The starting design is a 91-residue minibinder that lays its sixth strand alongside a strand of its target, the bacterial UPF0102 protein BRCON_2851.

Target sequence: MDGCPDRKEFRSSRETGNFGETAAARFLYDRGYRILQRNYHCPAGEVDIIAEDHGTICFVEVKTRSQDFLRAPEDAVDAEKQRRMRATARHYLSRYRDVGSVRFDIVSVVLASTDTIELIELRTDVFPWEP

Starting binder sequence: MPEIRDMELEVDGKTYPAKRREINGEPVYLVKAPKGIKLFIDYDPKFEGKLIVIIELKDGKLETRTIQFYKKRSSKRLVELAVAAIIKLYQ

Backbone model:
Amino acid sequence: MDGCPDRKEFRSSRETGNFGETAAARFLYDRGYRILQRNYHCPAGEVDIIAEDHGTICFVEVKTRSQDFLRAPEDAVDAEKQRRMRATARHYLSRYRDVGSVRFDIVSVVLASTDTIELIELRTDVFPWEP
Amino acid sequence: MPEIRDMELEVDGKTYPAKRREINGEPVYLVKAPKGIKLFIDYDPKFEGKLIVIIELKDGKLETRTIQFYKKRSSKRLVELAVAAIIKLYQ
């Protein structure tokens, strides 16, 4: 193989942040999700993973945490954040004519060390879609 | 019929009975957690490290969490860790 992996594999701050997102994407794929897009950005906000789960379009936020499995509650999707995620979803979906169900999911990647995963947790349907 | 499948979980120095139940033909563990919360834990050893937990809140609302552990542990220990984590979420 050529040297493509050598160019960006170690020192980008985006590569460090992407470790958790890549783990989340693989976890979702193994569970039957179909990954549609990663790192979607628009004027309304951003979404880490957009995927399909048996016909439902899922907007997935990935949270990477080190140590202390579930030490603090992950209930930080307040009304402002929900509004931004809905707006981002509307922006993404505006290009599709026949959108069925929509869902908002959270994937938490809990690290055991800097490069190993203790667990991954999926929470589905964490707040309602409001078209 | 089947062998005894109930187990006792040790979570933060407290013992929680995990009662074996069957829901829609699927074996689960029922754990009564503090604050009126019930946990229905679907763990199949064929899917190493994977648990599906249905959380019934006091008001009857249901939440579902899927947890994949990546370090090998006994079935009892995996269930204990999942219960500990969920109890902390609702303290």
């Amino acid at each position: 193989m050529d040297g493509c992996p050598d160019r960006k594999e170690f020192r980008s701050s985006r590569e460090t942040g992407n470790f958790g997102e890549t783990a989340a994407a693989r976890f979702l794929y193994d569970r039957g999700y179909r990954i549609l897009q990663r790192n979607y950005h628009c004027p309304a906000g951003e979404v880490d993973i957009i995927a399909e789960d048996h016909g439902t379009i899922c907007f997935v936020e990935v949270k990477t945490r080190s140590q202390d499995f579930l030490r603090a509650p992950e209930d930080a999707v307040d009304a402002e954040k929900q509004r931004r995620m809905r707006a981002t979803a509307r922006h993404y979906l505006s290009r599709y004519r026949d959108v069925g169900s929509v869902r908002f999911d959270i994937v938490s990647v809990v690290l055991a060390s800097t490069d190993t995963i203790e667990l991954i947790e999926l929470r589905t349907d964490v707040f309602p879609w409001e078209p | 019929m089947p062998e005894i499948r109930d187990m006792e979980l040790e979570v933060d120095g407290k013992t929680y009975p995990a009662k074996r139940r069957e829901i829609n033909g699927e074996p689960v563990y029922l754990v009564k957690a503090p604050k009126g919360i019930k946990l229905f834990i679907d763990y199949d050893p064929k899917f190493e490290g994977k648990l599906i937990v249905i959380i019934e809140l006091k008001d009857g609302k249901l939440e579902t969490r899927t947890i994949q552990f990546y370090k090998k542990r006994s079935s009892k220990r995996l269930v204990e860790l999942a219960v500990a984590a969920i109890i902390k979420l609702y303290q």

All structures here are computer models, and every effect on binding is predicted from them, not measured.

Backbone hydrogen bonds pair binder T66, Q68 and Y70 with target L122, I120 and E118, respectively. Along this seam, binder I67 rests against target E121 and binder F69 against target L119. Salt bridges flank it, from binder R65 to target E121 and from binder R73 to target E118. The binder's first helix also reaches the target, with A85 against target F69 and L89 against target P73. Each design below is made from, and compared with, the parent sequence, meaning the best one so far.

Y70→E ranks far worse. Binder Y70, in the loop just beyond the pairing strand, lies against target I117, L119 and I120, and with glutamate there the binder cannot be placed reliably. A charged carboxylate is probably a poor substitute for an aromatic ring on this hydrophobic patch, especially beside the acidic target E118.

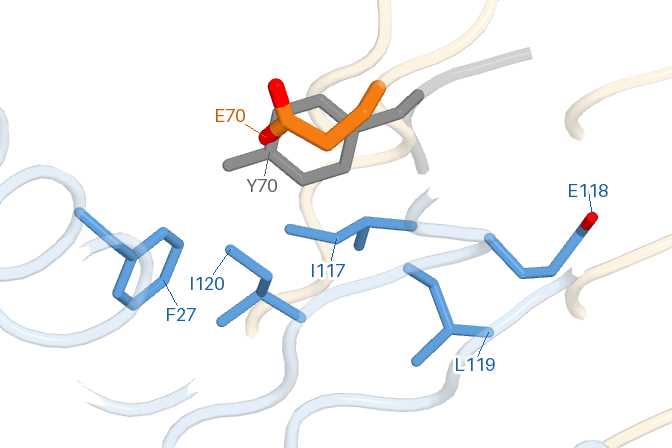
Binder Y70→E near target F27 and I117 to I120, with the old side chain in gray, the new one in orange and target residues in blue. Throughout, dashed lines are the polar contacts of just the one model drawn; some don't hold up in repeat predictions, and the text doesn't count them.

With F69→L, predicted affinity falls sharply. The binder's phenylalanine, on the pairing strand, contacts target L119, whereas the leucine design has no well-defined binding mode. Both side chains are hydrophobic, so in this parent sequence the ring's size or flat shape may matter.

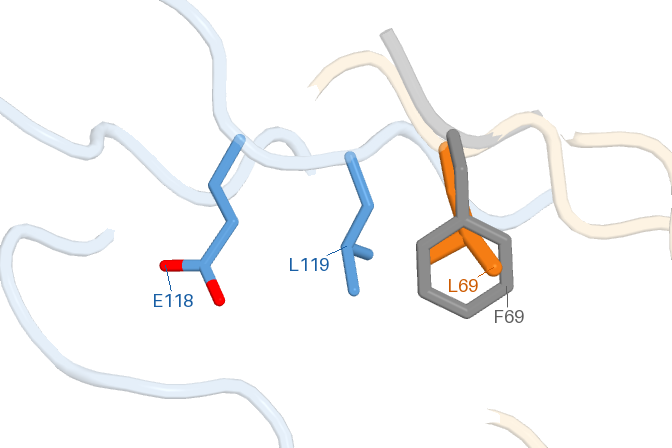
Binder F69→L beside target E118 and L119.

Y70→R + R73→I is a much poorer predicted binder. These loop edits remove both the ring that covers target I117, L119 and I120 and the charge that pairs with target E118, and no dependable complex emerges. Their effects cannot be separated, though the result agrees with the idea that charge is ill suited to binder position 70.

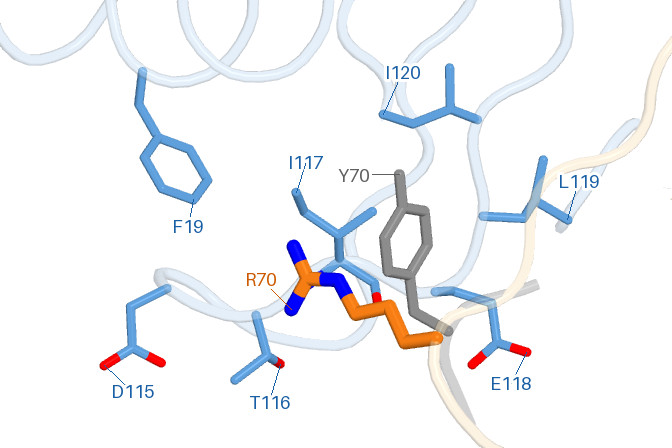
Binder Y70→R, laid onto the parent sequence's pose, with target F19 and D115 to I120.

A85→R is predicted to improve binding greatly. Alanine on the binder helix touches only target F69. Arginine keeps that contact, hydrogen-bonds to the same residue's backbone, lies against target L70 and forms a salt bridge with target E121. Binder R65 also gains a salt bridge to target E74. The likely advantage is reach, with a long nonpolar stem carrying a positive tip to an acidic part of the target. This design becomes the parent sequence.

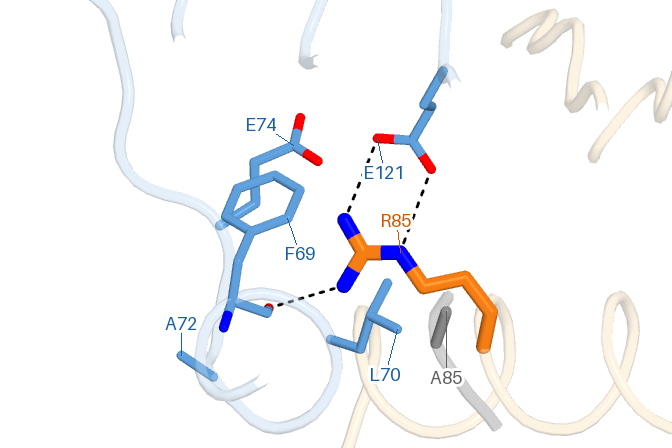
Binder A85→R among target F69, L70, A72, E74 and E121.

The predicted effect of Q68→D + R73→H is negative. On the pairing strand, aspartate keeps glutamine's contact with target F27 and its backbone bond to target I120, and adds a salt bridge to target R31. In the loop, histidine gives up the bridge to target E118 and finds no lasting partner. The new ion pair may not repay the lost one, but either edit could be responsible.

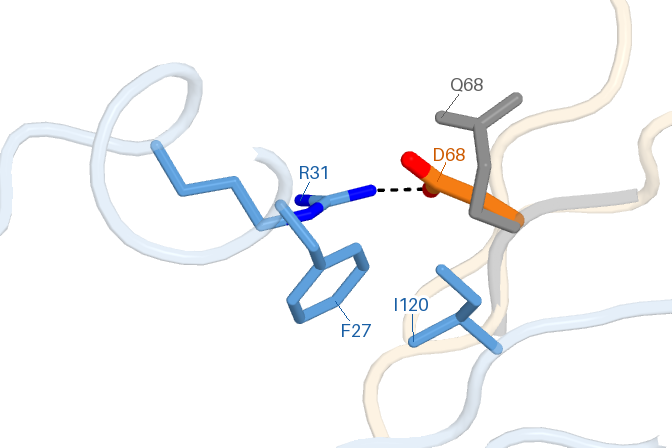
Binder Q68→D with target F27, R31 and I120.

R85→N ranks far below the parent sequence. Asparagine only grazes target F69, L70 and E121, all of which arginine engages. Binder R65 also loses its bridge to target E74, while binder L81 picks up a contact with target F69. A short, neutral amide apparently cannot do arginine's work from this place on the helix.

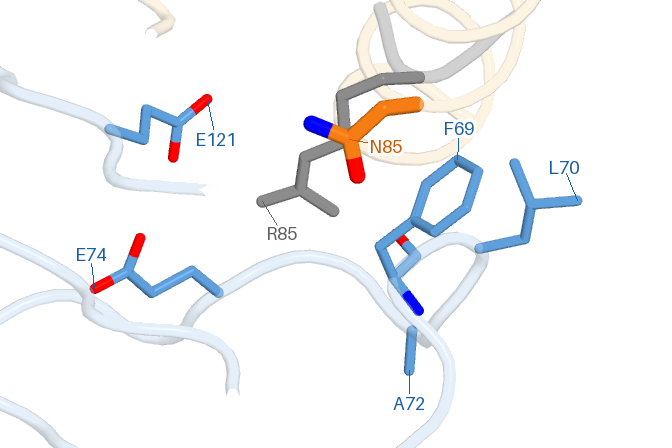
Binder R85→N facing target F69, L70, A72, E74 and E121.

I52→T leaves predicted binding about the same. Neither side chain at this position on the binder's fifth strand makes a persistent target contact, which probably explains why the added polarity matters little. The parent sequence keeps isoleucine.

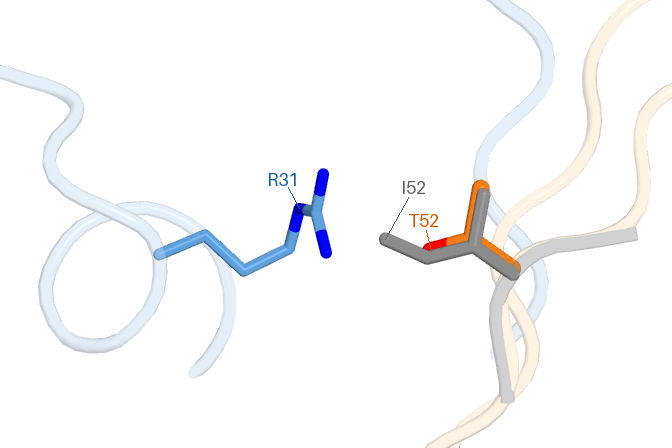
Binder I52→T, shown with target R31.

I67→H + Q68→T is predicted to impair binding. In the parent sequence, binder I67 rests on target L119. Histidine keeps that contact, reaches target F69 and hydrogen-bonds to target E121, while threonine retains glutamine's contacts and adds a hydrogen bond to target R31. Further contacts appear nearby, but binder R85 loses its salt bridge to target E121. Histidine may compete for that carboxylate, although the paired edits leave this uncertain. A busier interface need not rank better.

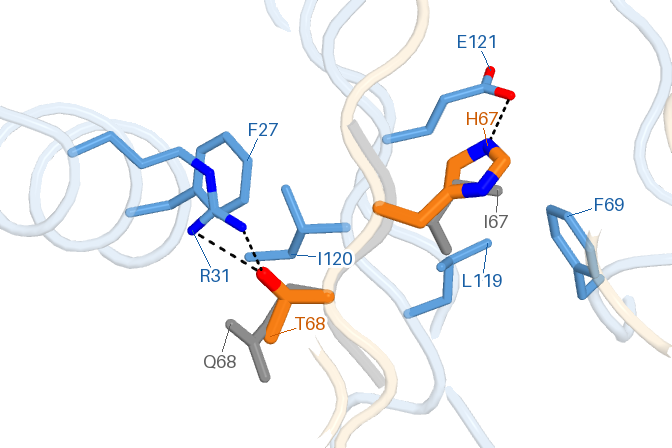
Binder I67→H + Q68→T with target F27, R31, F69 and L119 to E121.

Predicted affinity drops steeply with R85→V. Valine touches only target F69, much as the original alanine does. The hydrogen bond to that residue's backbone, the contact with target L70 and the bridge to target E121 all disappear, presumably because valine is short and has no polar tip.

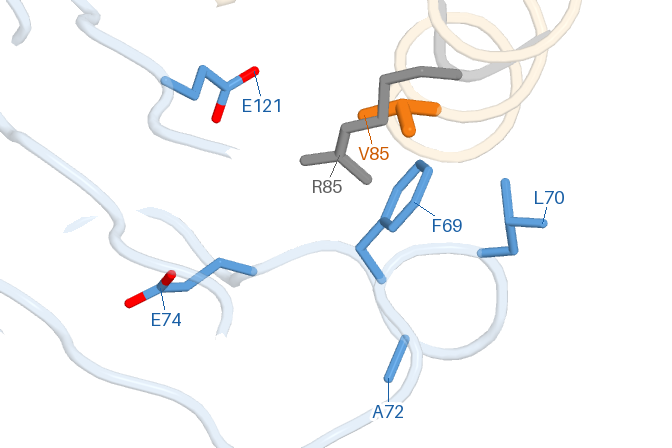
Binder R85→V near target F69, L70, A72, E74 and E121.

R65→E + R85→E has a strongly negative predicted effect. Both binder arginines, one on the pairing strand and one on the helix, form salt bridges with target E121, and R65 also pairs with target E74. With both charges reversed, the model finds no convincing placement. Repulsion from these acidic target residues is a plausible cause, though each edit's share is unknown.

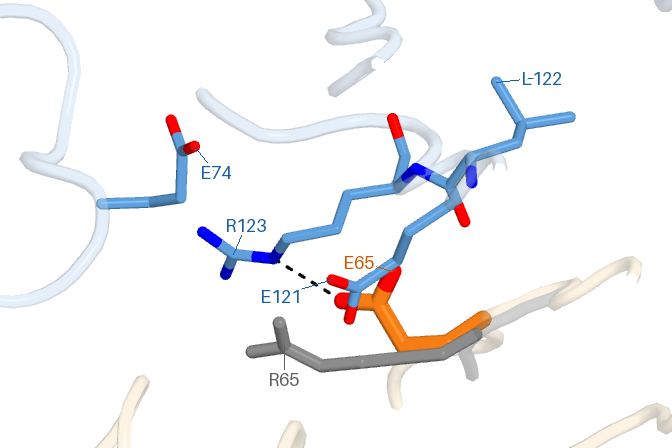
Binder R65→E with target E74, E121, L122 and R123.

L89→A ranks better. In the parent sequence, this leucine on the binder helix leans on target E74. Alanine keeps the contact and adds a hydrogen bond between the two residues' backbones. Trimming the side chain may let the main chains approach more closely. The edit joins A85→R in the parent sequence.

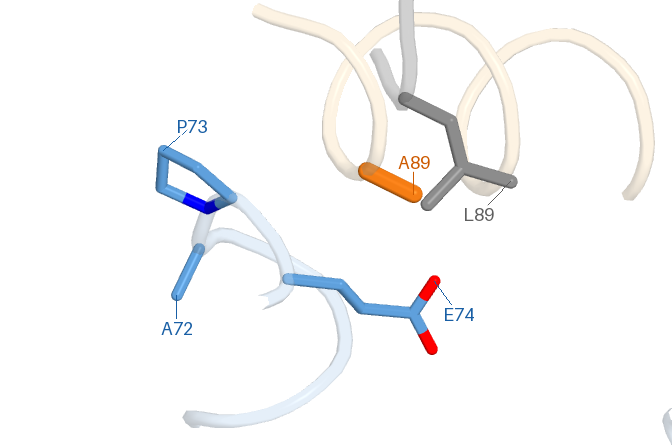
Binder L89→A beside target A72, P73 and E74.

The predicted effect of T64→N is roughly neutral. Threonine and asparagine alike only skim target L122, R123 and T124, suggesting that this part of the pairing strand is peripheral. Binder T66 gains a hydrogen bond to target R31 without evident benefit, and the edit is not kept.

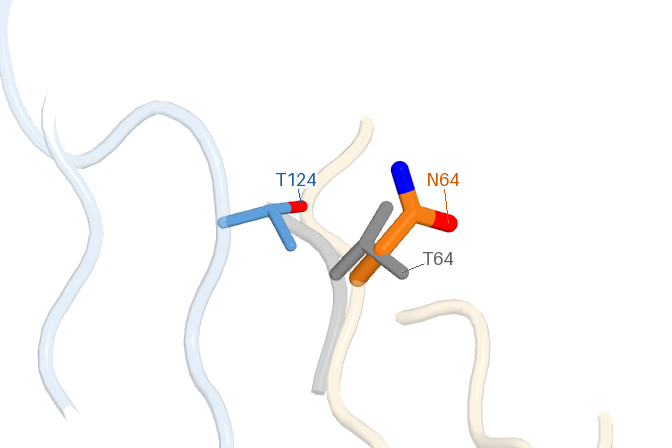
Binder T64→N next to target T124.

R85→Y makes a far poorer predicted binder. Arginine at this stage hydrogen-bonds to the backbones of target F69 and A72, contacts target F69 and L70, and forms salt bridges with target E74 and E121. Tyrosine instead lies against target A72, L119 and E121 and hydrogen-bonds to the last. Its rigid ring and neutral hydroxyl seem unable to replace that network.

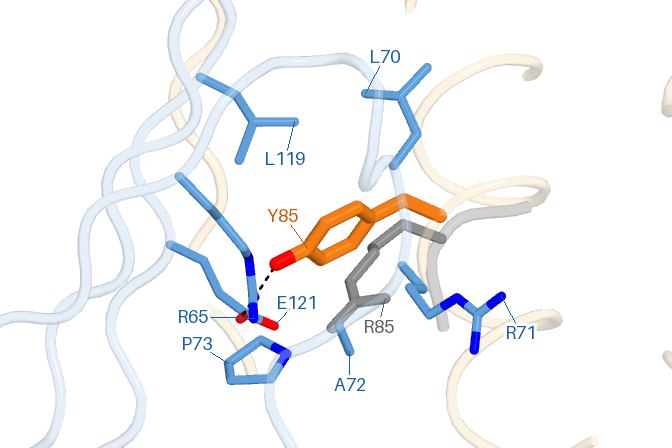
Binder R85→Y among target residues including L70, A72, L119 and E121.

I67→E is predicted to impair binding severely. The binder's isoleucine sits against target L119, and with glutamate no trustworthy arrangement of the complex is found. The edit probably costs a hydrophobic contact while putting negative charge close to target E121.

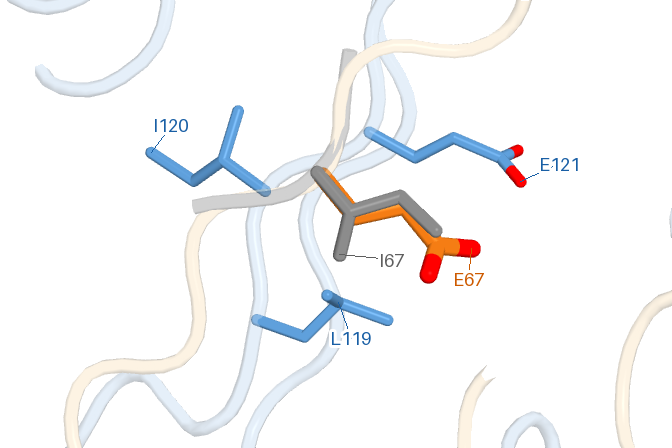
Binder I67→E opposite target L119, I120 and E121.

With R73→Y + R85→I, predicted affinity falls. In the binder loop, tyrosine replaces the salt bridge to target E118 with a hydrogen bond. On the helix, isoleucine retains only the contact with target L70. Both edits remove ion pairs with the target's glutamates, which may explain the decline, but neither is tested alone.

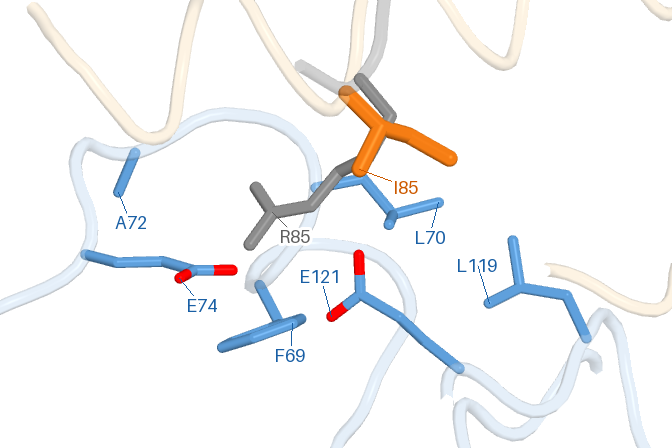
Binder R85→I with target F69, L70, A72, E74, L119 and E121.

D42→K + K50→T is a better predicted binder. Position 42, on the binder's fourth strand, has no stable target contact before or after, and position 50, on the fifth, only brushes target R31 in both forms. The contacts change elsewhere: binder F47 settles against target D30 and R31, while binder R85 lies against target E121 and gives up its contact with target L70 and its hydrogen bond to target F69. Binder K50 is near the like-charged target R31 in the starting design, so removing its charge may ease the approach of the F47 loop. Neither edit can be credited alone, and both pass into the parent sequence.

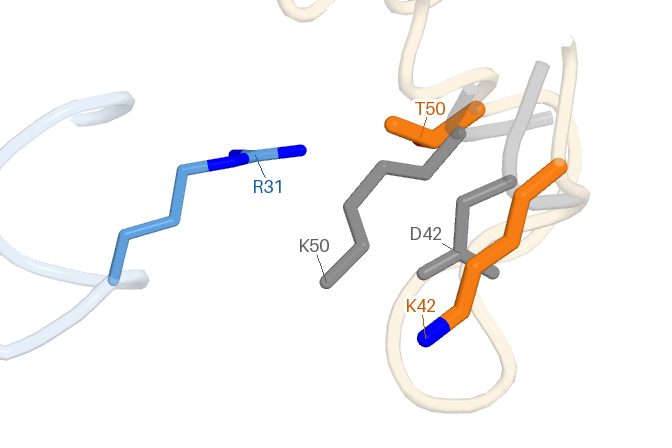
Binder D42→K + K50→T, shown with target R31.

F69→R ranks worse. This binder strand position trades its contact with target L119 for a salt bridge to target E118. Binder R85 also stops resting against target L119 and E121, although new contacts form, including a backbone bond between binder T64 and target T124. Leaving the hydrophobic target L119 less covered may cost more than these additions return.

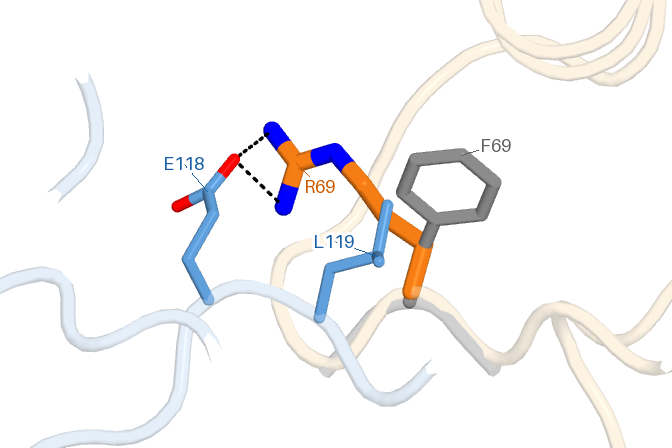
Binder F69→R beside target E118 and L119.

F69→S + R85→I ranks about level with the parent sequence. Serine makes only glancing contact with target E118 and L119, and isoleucine touches target L70 in place of arginine's contacts with target L119 and E121. Binder I67 also leaves target L119, but binder L81 moves onto it. That repacking may compensate, yet the contacts do not fully explain why two positions that are sensitive in other designs tolerate this pair. The edits are not carried forward.

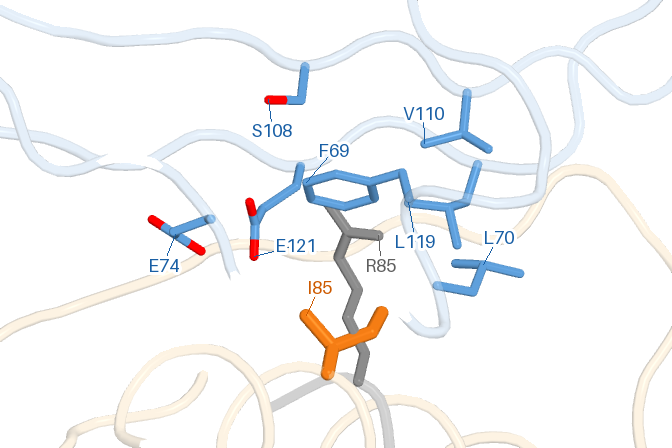
Binder R85→I with target F69, L70, E74, S108, V110, L119 and E121.

The best design overall carries D42→K + K50→T + A85→R + L89→A. It ranks far better than the starting design, and its interface is modelled with confidence.

Final binder sequence: MPEIRDMELEVDGKTYPAKRREINGEPVYLVKAPKGIKLFIKYDPKFEGTLIVIIELKDGKLETRTIQFYKKRSSKRLVELAVARIIKAYQ

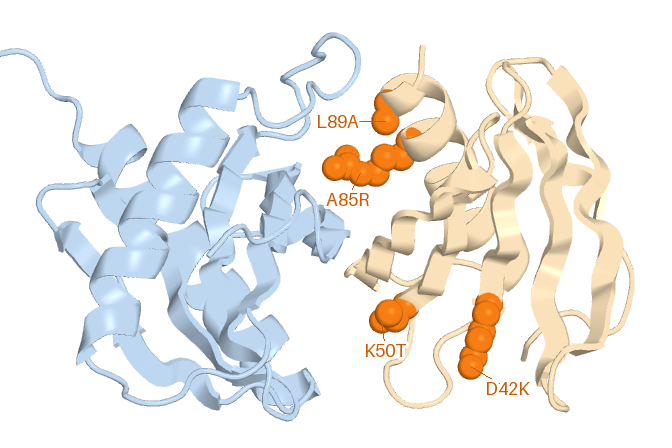
The whole final complex, with the target in pale blue, the binder in pale orange and the side chains that differ from the start as orange spheres.

For this target, the predictions favor a binder that pairs its backbone with target E118, I120 and L122, here through binder Y70, Q68 and T66, and covers the neighboring hydrophobic surface. That calls for an aromatic side chain at binder position 70 and a nonpolar one at 67. At binder position 69, phenylalanine is preferred to leucine or arginine, although serine is tolerated alongside R85→I.

Around this core, the predictions favor positive side chains facing the target's glutamates, with binder R65 and R85 at target E121 and binder R73 at target E118. The evidence is clearest for R85, where every single replacement tried ranks far worse, while R65 and R73 are changed only in combination. A small residue is favored at binder position 89, as is the pair K42 and T50, with which binder F47 meets target D30 and R31. Binder positions 52 and 64 are indifferent to the edits tried. The changes to avoid are charged residues on the hydrophobic patch, acidic residues facing target E121, and new polar contacts that come at the expense of existing salt bridges.